# Minibinder variants against a phage gp6-like head-tail connector protein

Target, the gp6-like head-tail connector protein from Limosilactobacillus: MIDTQSMLDELCLDATDETTQLITDLLSQSESIIRDSVDKTKSIASYEQDPIFIRAAKTLCTQLYYDRTLTGGMSLGLQMMINHLKGEVGADGYKPNSTV

Starting design, a 93-residue minibinder: SELEEKRETLLEQLDKLEEIVPDASEEGKEIIKEIRENPENYSPKEADKLVDRFLKIMKKEHPEMEGRNAINNVEAAFLQYAERKDKEERERQ

Backbone model:
């Protein structure tokens, strides 16, 4: 579970009842959006051991905080992280042959 | 070669970051240099810790959206490089 205080610190926000509730809600939404983009059959907890998932969730939370409608779309870095996670889930291991 | 491609992507994103935020602090510049010169020294967990520190420094100094996107692109490329390197080591076993 991503710590709400850690995300408040990243955004340079004071911890008030309002900011804490907002960021807790945005983090939850961000984790769900990323999990659903990658593989919605897996639990949020299963993704949370992967630092790329944690970073993707924090990145999306930041974008939603500044632009609730994502008017500019997902950043390249966010897209890269989501595509990476898709490759990890789809492979369920390693590529069988990468040699000659 | 896939690892080489991810290293090239990382170097490209570092170059773009320095164009967008040329006035990084000394601490920010030290981390950029470390990532550029020694990315292979980092396990995924070590890379994540360095990325965390880098993010806190750079976003505090450069809160604007374009700078944040450039920082995020470096973070993504670095983490992907570290994960690929670790995966290749695991696959040899």
């Amino acid at each position: 579970m991503i710590d709400t205080q850690s995300m408040l610190d990243e955004l340079c926000l004071d911890a008030t009842d309002e900011t804490t509730q907002l960021i807790t809600d945005l983090l939850s939404q961000s984790e769900s959006i990323i999990r659903d983009s990658v593989d919605k059959t897996k639990s949020i907890a299963s993704y949370e051991q992967d630092p790329i998932f944690i970073r993707a969730a924090k990145t999306l939370c930041t974008q939603l905080y500044y632009d609730r409608t994502l008017t500019g779309g997902m950043s390249l870095g966010l897209q890269m992280m989501i595509n990476h996670l898709k490759g990890e889930v789809g492979a369920d291991g390693y590529k069988p042959n990468s040699t000659v | 070669s896939e690892l080489e491609e991810k290293r090239e992507t990382l170097l490209e994103q570092l170059d773009k970051l320095e164009e967008i935020v040329p006035d990084a602090s000394e601490e920010g510049k030290e981390i950029i240099k470390e990532i550029r010169e020694n990315p292979e020294n980092y396990s995924p967990k070590e890379a994540d810790k360095l990325v965390d520190r880098f993010l806190k420094i750079m976003k505090k100094e450069h809160p604007e959206m374009e700078g944040r996107n450039a920082i995020n692109n470096v973070e993504a490329a670095f983490l992907q490089y570290a994960e690929r390197k670790d995966k290749e080591e695991r696959e040899r076993q």

The site is mostly helical. It combines nonpolar surface (target P51, I52, M80 and M81), charged and polar side chains (target E10, R55 and T59) and the ring of target Y66. The binder meets it with helices 3 and 4. Below, residues belong to the binder unless marked as target.

All structures, and all calls on whether binding rises, falls or holds, are computed rather than measured. Each variant is built on and compared with the template, the best design so far, and its mutations carry forward only if it becomes the new template.

## 1. P44Y

P44, in helix 3, has no steady contact with the target. The variant is predicted to be a weaker binder. It has no reliable modelled pose, so contacts cannot explain the loss.

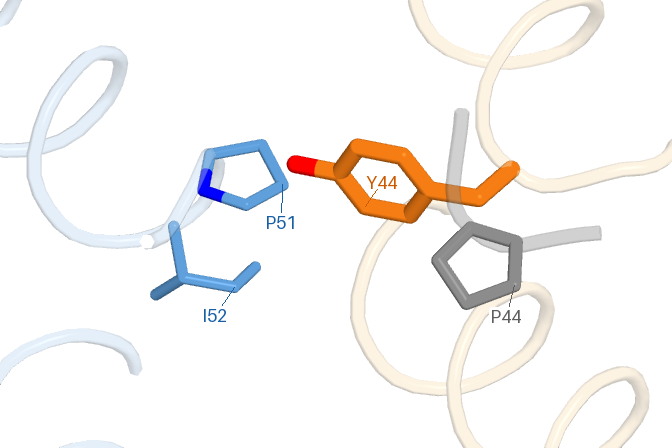
P44Y near target P51 and I52, with the old side chain gray, the new one orange and target residues blue. In every panel, a dashed line is a polar contact in that particular model; the description keeps to bonds found in a majority of the models.

## 2. N72Q

N72, in helix 4, rests against target T59. Against the template, predicted binding is about equivalent. The longer amide still meets target T59, while M65 loses its contact with target Y66 and R68 its hydrogen bond to that residue. The starting design remains the template.

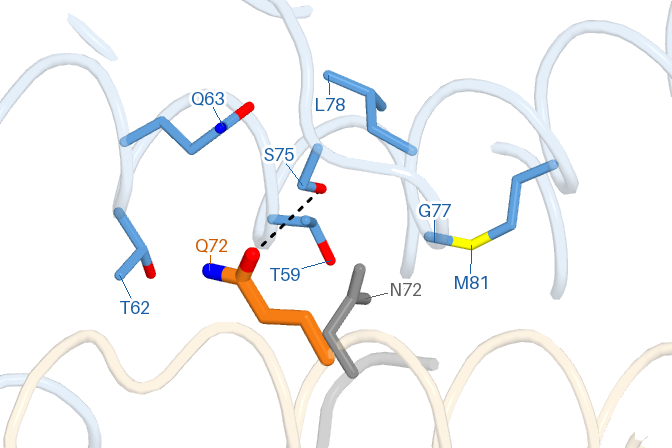
N72Q with target T59, T62, Q63 and M81.

## 3. F54W

F54, in helix 3, makes no lasting target contact. Computed binding is essentially unchanged relative to the template. W54 also stays off the target, which may be why the larger ring matters little. Elsewhere, a salt bridge from K59 to target E10 replaces the packing of L55 there.

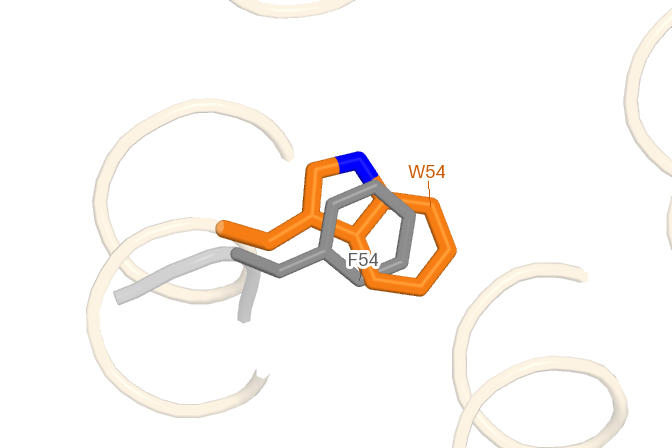
F54W, with no target residue close enough to draw.

## 4. P44Y and K59L

In helix 3, P44 has no steady partner and K59 only grazes target E10. The variant is predicted to be an improved binder and becomes the template.

Y44 lies against target P51 and I52 and hydrogen-bonds to target D50 and the target I52 backbone. L59 packs against target E10. E83 leaves target I52 and the like-charged target D50, and R68 loses its hydrogen bond to target Y66. Since P44Y alone ranks lower, the leucine may help the tyrosine settle, although K59L is not tested separately.

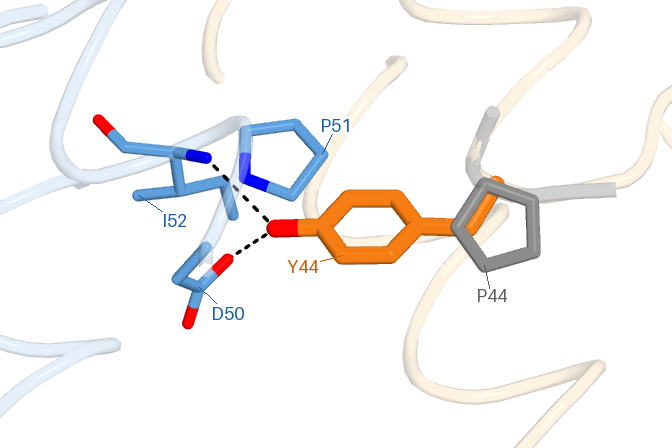
P44Y with target D50, P51 and I52.

## 5. R68N

R68, in helix 4, lies against target Y66. Compared with the template, predicted binding is far worse. No dependable pose emerges, but asparagine plausibly lacks the reach that lets arginine lie along an aromatic ring.

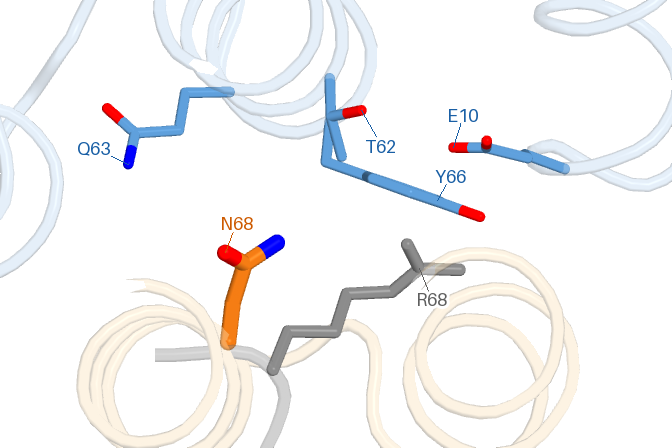
R68N with target E10, T62, Q63 and Y66.

## 6. M65L and A77W

In helix 4, M65 contacts target Q63 and Y66, and A77 just brushes target M80. Computed binding is greatly weakened, and the variant cannot be placed with confidence. Branched leucine may fit less well than flexible methionine, or tryptophan may be too large; the effects are not separated.

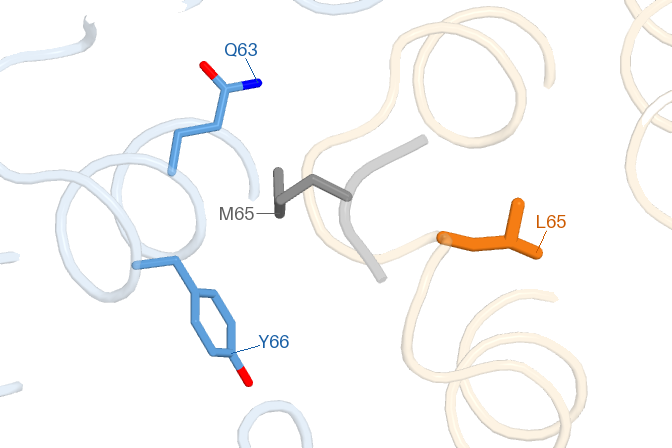
M65L with target Q63 and Y66, the variant laid onto the template's pose.

## 7. R68F and N73W

R68 touches target Y66, while N73, also in helix 4, touches target L76 and hydrogen-bonds to the target G77 backbone. The variant is predicted to be a severely compromised binder. Its pose is uncertain, though two bulky rings may be poor substitutes for these polar side chains.

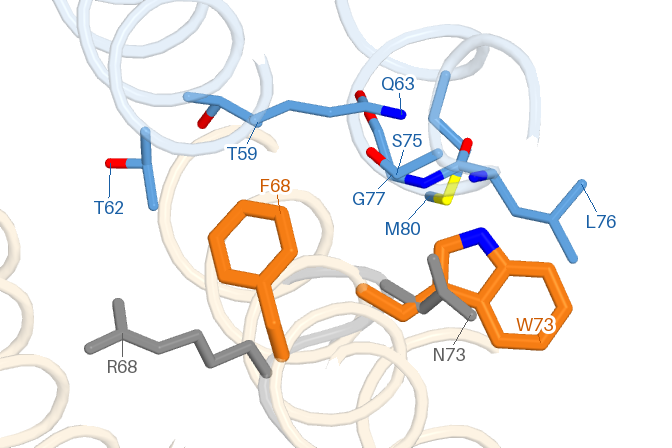
R68F and N73W with target T62, Q63, L76, G77 and M80.

## 8. Q13K

Q13, in helix 1, barely reaches target L76. Against the template, modelled binding is worse. K13 only skims target L76 and M80. D48 and D52 gain salt bridges, while Y44 loses its bond to target D50, and D48 and M65 leave target P51 and Y66, respectively. A charge may be unwelcome beside nonpolar residues, but these mixed changes give no clear cause.

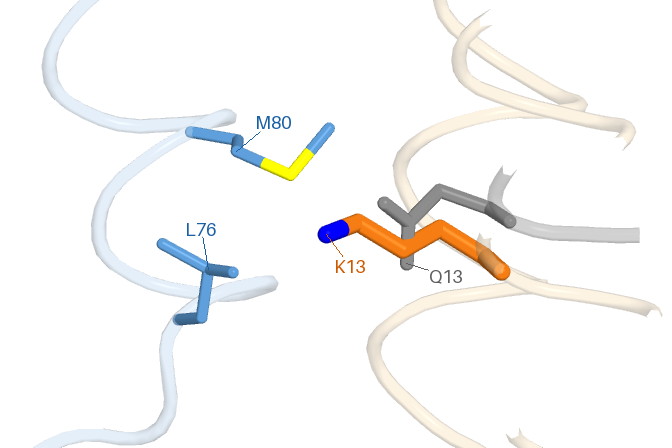
Q13K with target L76 and M80.

## 9. Y44F and N72R

Y44 covers target P51 and I52, hydrogen-bonding to target D50 and the target I52 backbone; N72 hydrogen-bonds to target T59. Predicted binding is weakened relative to the template.

F44 keeps the packing and reaches target N97 but makes no hydrogen bonds. R72 still touches target T59, trading the hydrogen bond for a salt bridge to target E10. The lost bonds may outweigh the new charge pairs, which include D48 and D52 with target R55.

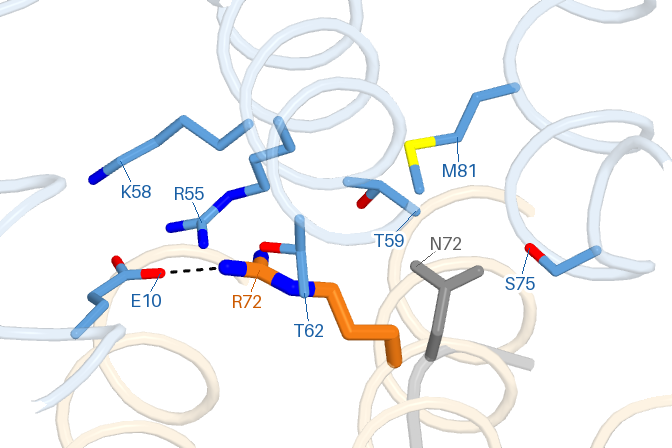
N72R with target E10, R55, K58 and T59.

## 10. N69S and A76V

In helix 4, N69 lightly touches target Q63 and S75, and A76 nestles against target G77, M80 and M81. The variant is computed to be a much poorer binder, with no trustworthy pose. Alanine facing glycine lets helices approach closely, so branched valine may wedge them apart, though N69S could contribute.

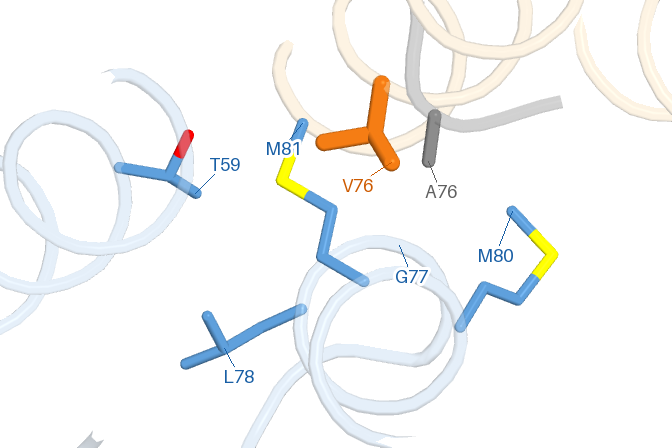
A76V with target T59, G77, M80 and M81.

## 11. L55D and R68L

L55, in helix 3, leans on target E10, and R68 on target Y66. Against the template, predicted binding is worse. D55 forms a salt bridge with target R55 but puts a negative charge beside target E10. L68 retains contact with target Y66, while A76 loses target M80. Charge repulsion, removal of the arginine or both may be responsible.

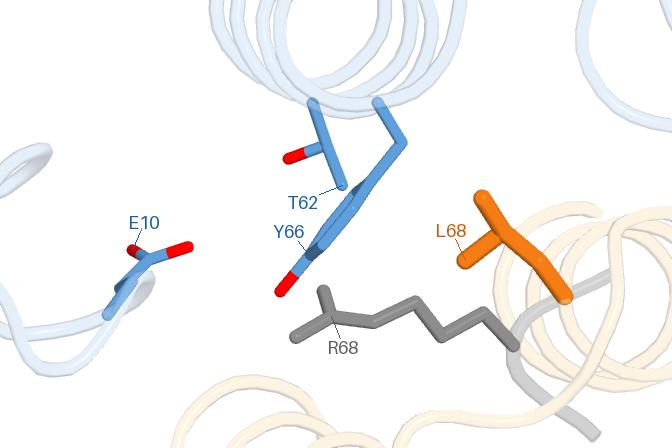
R68L with target E10, T62 and Y66.

## 12. N72Q

In the present template, N72 both touches and hydrogen-bonds to target T59. Predicted binding improves, and this variant becomes the template.

Q72 stays against target T59, and its extra methylene appears to let the amide reach target Q63 for a hydrogen bond. D48 gains a salt bridge to target R55, and D52 to target R55 and K58. The Y44 bond to target D50 disappears, as do the contacts of D48 with target P51 and M65 with target Y66. The same mutation is neutral in variant 2, so its value seems to depend on Y44, L59 or both.

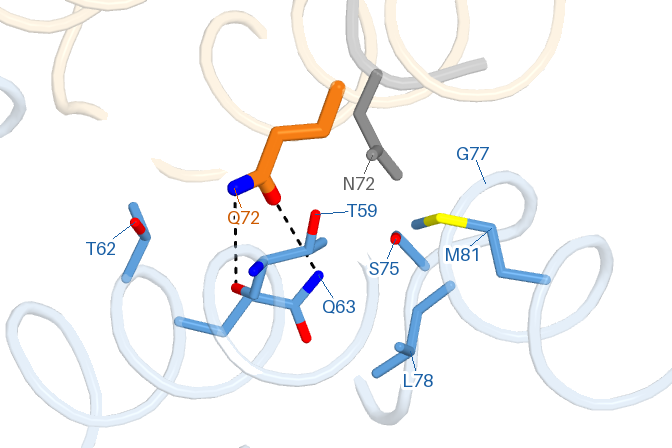
N72Q with target T59, T62, Q63 and M81.

## 13. R68N and Q80M

R68 rests on target Y66; Q80, in helix 4, touches target M80 and hydrogen-bonds to its backbone. The variant is predicted to be a compromised binder. The new methionine spreads over target I52, M80, M81 and H84, but N68 has no steady partner, and P63 also leaves target Y66. Given variant 5, R68N is the likelier cause.

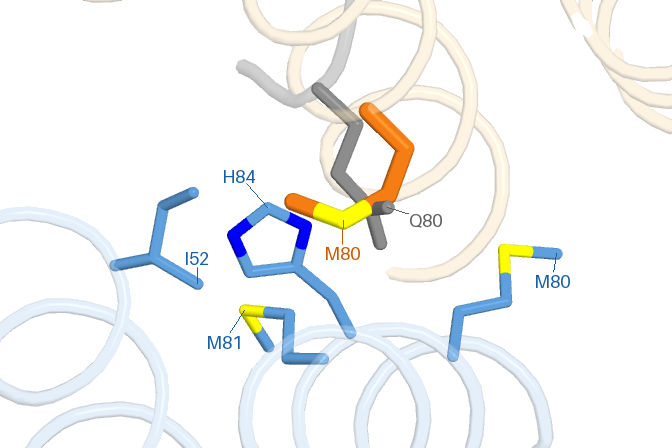
Q80M with target I52, M80, M81 and H84.

## 14. Y44L

Y44 now packs against target P51 and I52 and hydrogen-bonds to the target P51 backbone. Compared with the template, computed binding is worse. L44 keeps only target P51, and the links from D52 to target K58, L55 to target E10 and Q72 to target Q63 are lost. Leucine probably misses both the reach and the hydroxyl of tyrosine.

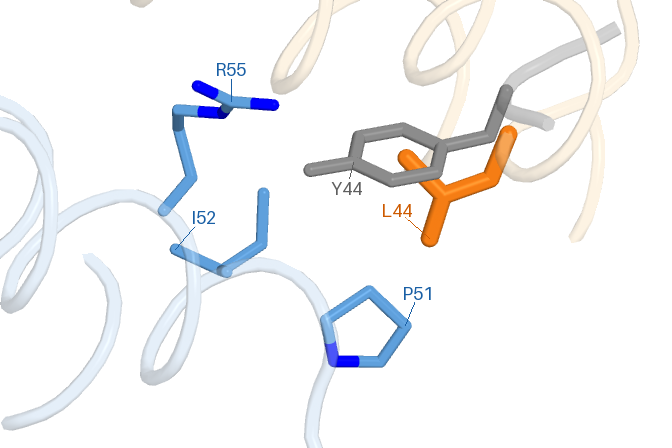
Y44L with target P51, I52 and R55.

## 15. V51I and R68A

V51, in helix 3, grazes target R55, and R68 contacts target Y66. Modelled binding is weakened relative to the template. I51 remains marginal and A68 still touches target Y66, but P63 leaves that ring, D52 loses target K58 and Q72 its bond to target Q63. Alanine may support this end of the interface less well, although its effect is not isolated.

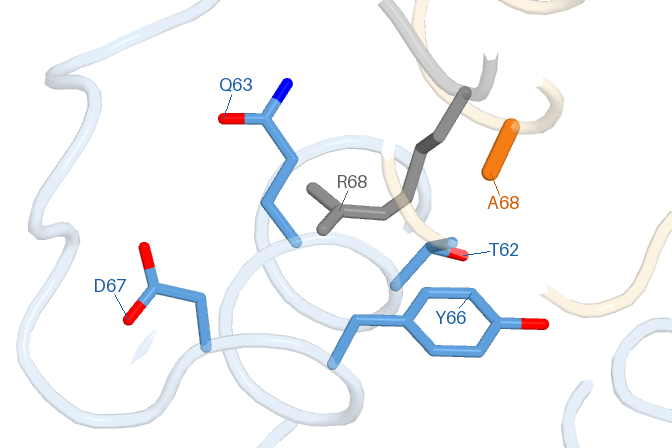
R68A with target T62, Q63, Y66 and D67.

## 16. A76L and E83D

A76 sits against target G77 and M81; E83, further along helix 4, touches target H84 near the like-charged target E88. The variant is predicted to be a far weaker binder.

L76 adds contacts with target T59 and L78, D83 meets target I52 instead of target H84, and L55 loses target E10. As with valine, extra bulk at position 76 may hold the helices apart despite the added contacts. The shorter acid could also cost something.

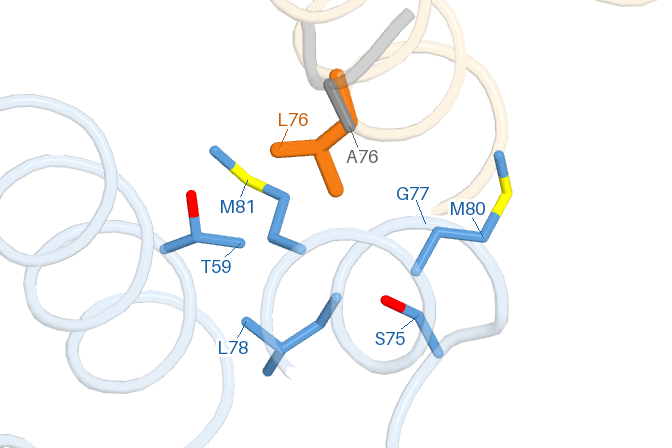
A76L with target T59, G77, L78 and M81.

## 17. A70V and Q80L

A70, in helix 4, has no steady target contact, while Q80 touches target M80 and bonds to its backbone. Against the template, predicted binding is far better, and this variant becomes the template.

L80 gives up the hydrogen bond and packs among target I52, M80, M81 and H84, a largely nonpolar patch that should suit leucine. Methionine reaches the same patch in variant 13, where R68N may mask a benefit. V70 stays off the target, so L80 is the more obvious explanation, but neither mutation is tested alone.

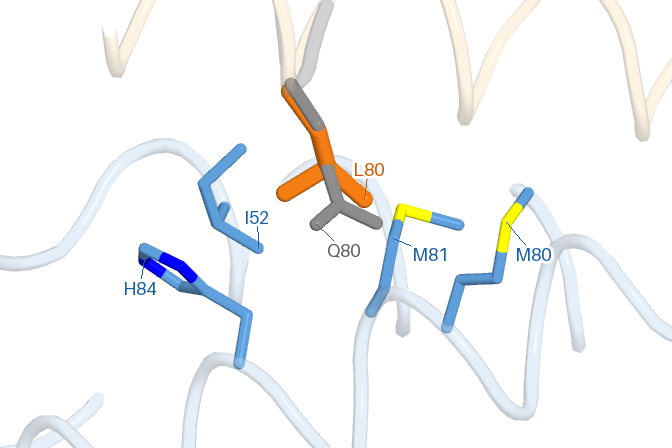
Q80L with target I52, M80, M81 and H84.

## 18. N73L and E75W

In helix 4, N73 hydrogen-bonds to the target G77 backbone, and E75 forms a salt bridge with target R55 and a hydrogen bond with target T59. Computed binding is sharply weakened relative to the template.

L73 touches target L76, G77 and M80, and W75 lies against target R55, but those polar bonds are gone, along with the D52 salt bridges. Nonpolar contact apparently cannot replace this network.

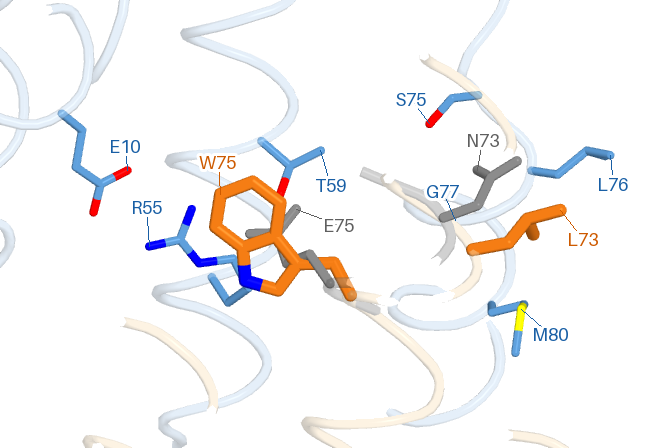
N73L and E75W with target R55, T59, L76, G77 and M80.

## 19. R68D and E83S

R68 lies on target Y66, and E83 touches target I52 close to target E88. The variant is predicted to be a severely compromised binder.

D68 has no steady target contact, and S83 hydrogen-bonds to target N97. K56 and K60 leave target C12, and D52 loses target K58. A short polar residue at position 68 again seems costly, though E83S may share responsibility.

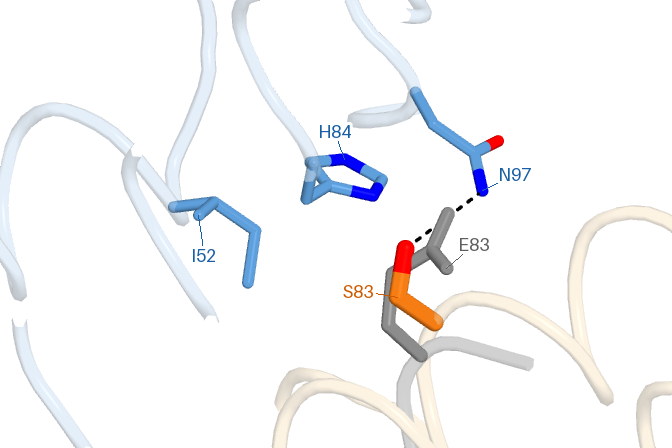
E83S with target I52, H84 and N97.

## The highest-ranked design

Variant 17 is the best overall. It carries P44Y, K59L, A70V, N72Q and Q80L, has a confidently modelled interface, and is predicted to bind far better than the starting design.

Final sequence: SELEEKRETLLEQLDKLEEIVPDASEEGKEIIKEIRENPENYSYKEADKLVDRFLKIMLKEHPEMEGRNVIQNVEAAFLLYAERKDKEERERQ

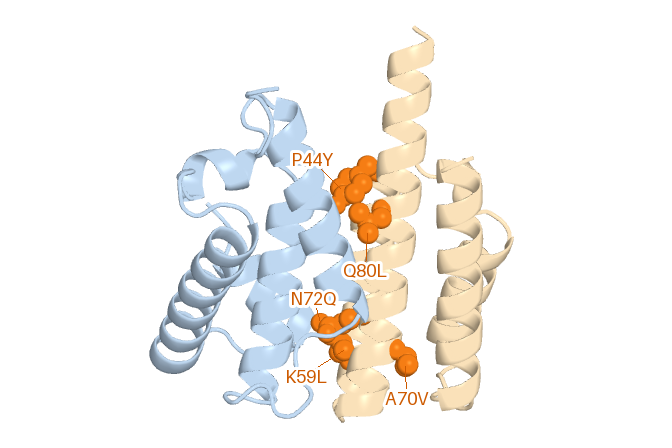
The final complex, with the target pale blue, the binder pale orange and side chains that differ from the start as orange spheres.

## What this target wants from a binder

On helix 4, the predictions favor leucine at 80, tested together with V70, against target I52, M80, M81 and H84, and a small alanine at 76 opposite target G77. They favor polar partners nearby: Q72 for target Q63, N73 for the target G77 backbone, and E75 for target R55 and T59. Arginine is preferred at 68, against target Y66.

On helix 3, they favor tyrosine at 44 over target P51 and I52 when L59 accompanies it, and Q72 helps only in that background. Acidic D48 and D52 complement the basic patch of target R55 and K58, while uncharged L55 lies beside target E10.

The predictions argue against replacing R68, swapping Y44 for leucine or placing lysine at 13. On the less direct evidence of paired mutations, they also disfavor bulk at 76, an acid at 55, and nonpolar replacements for N73 and E75.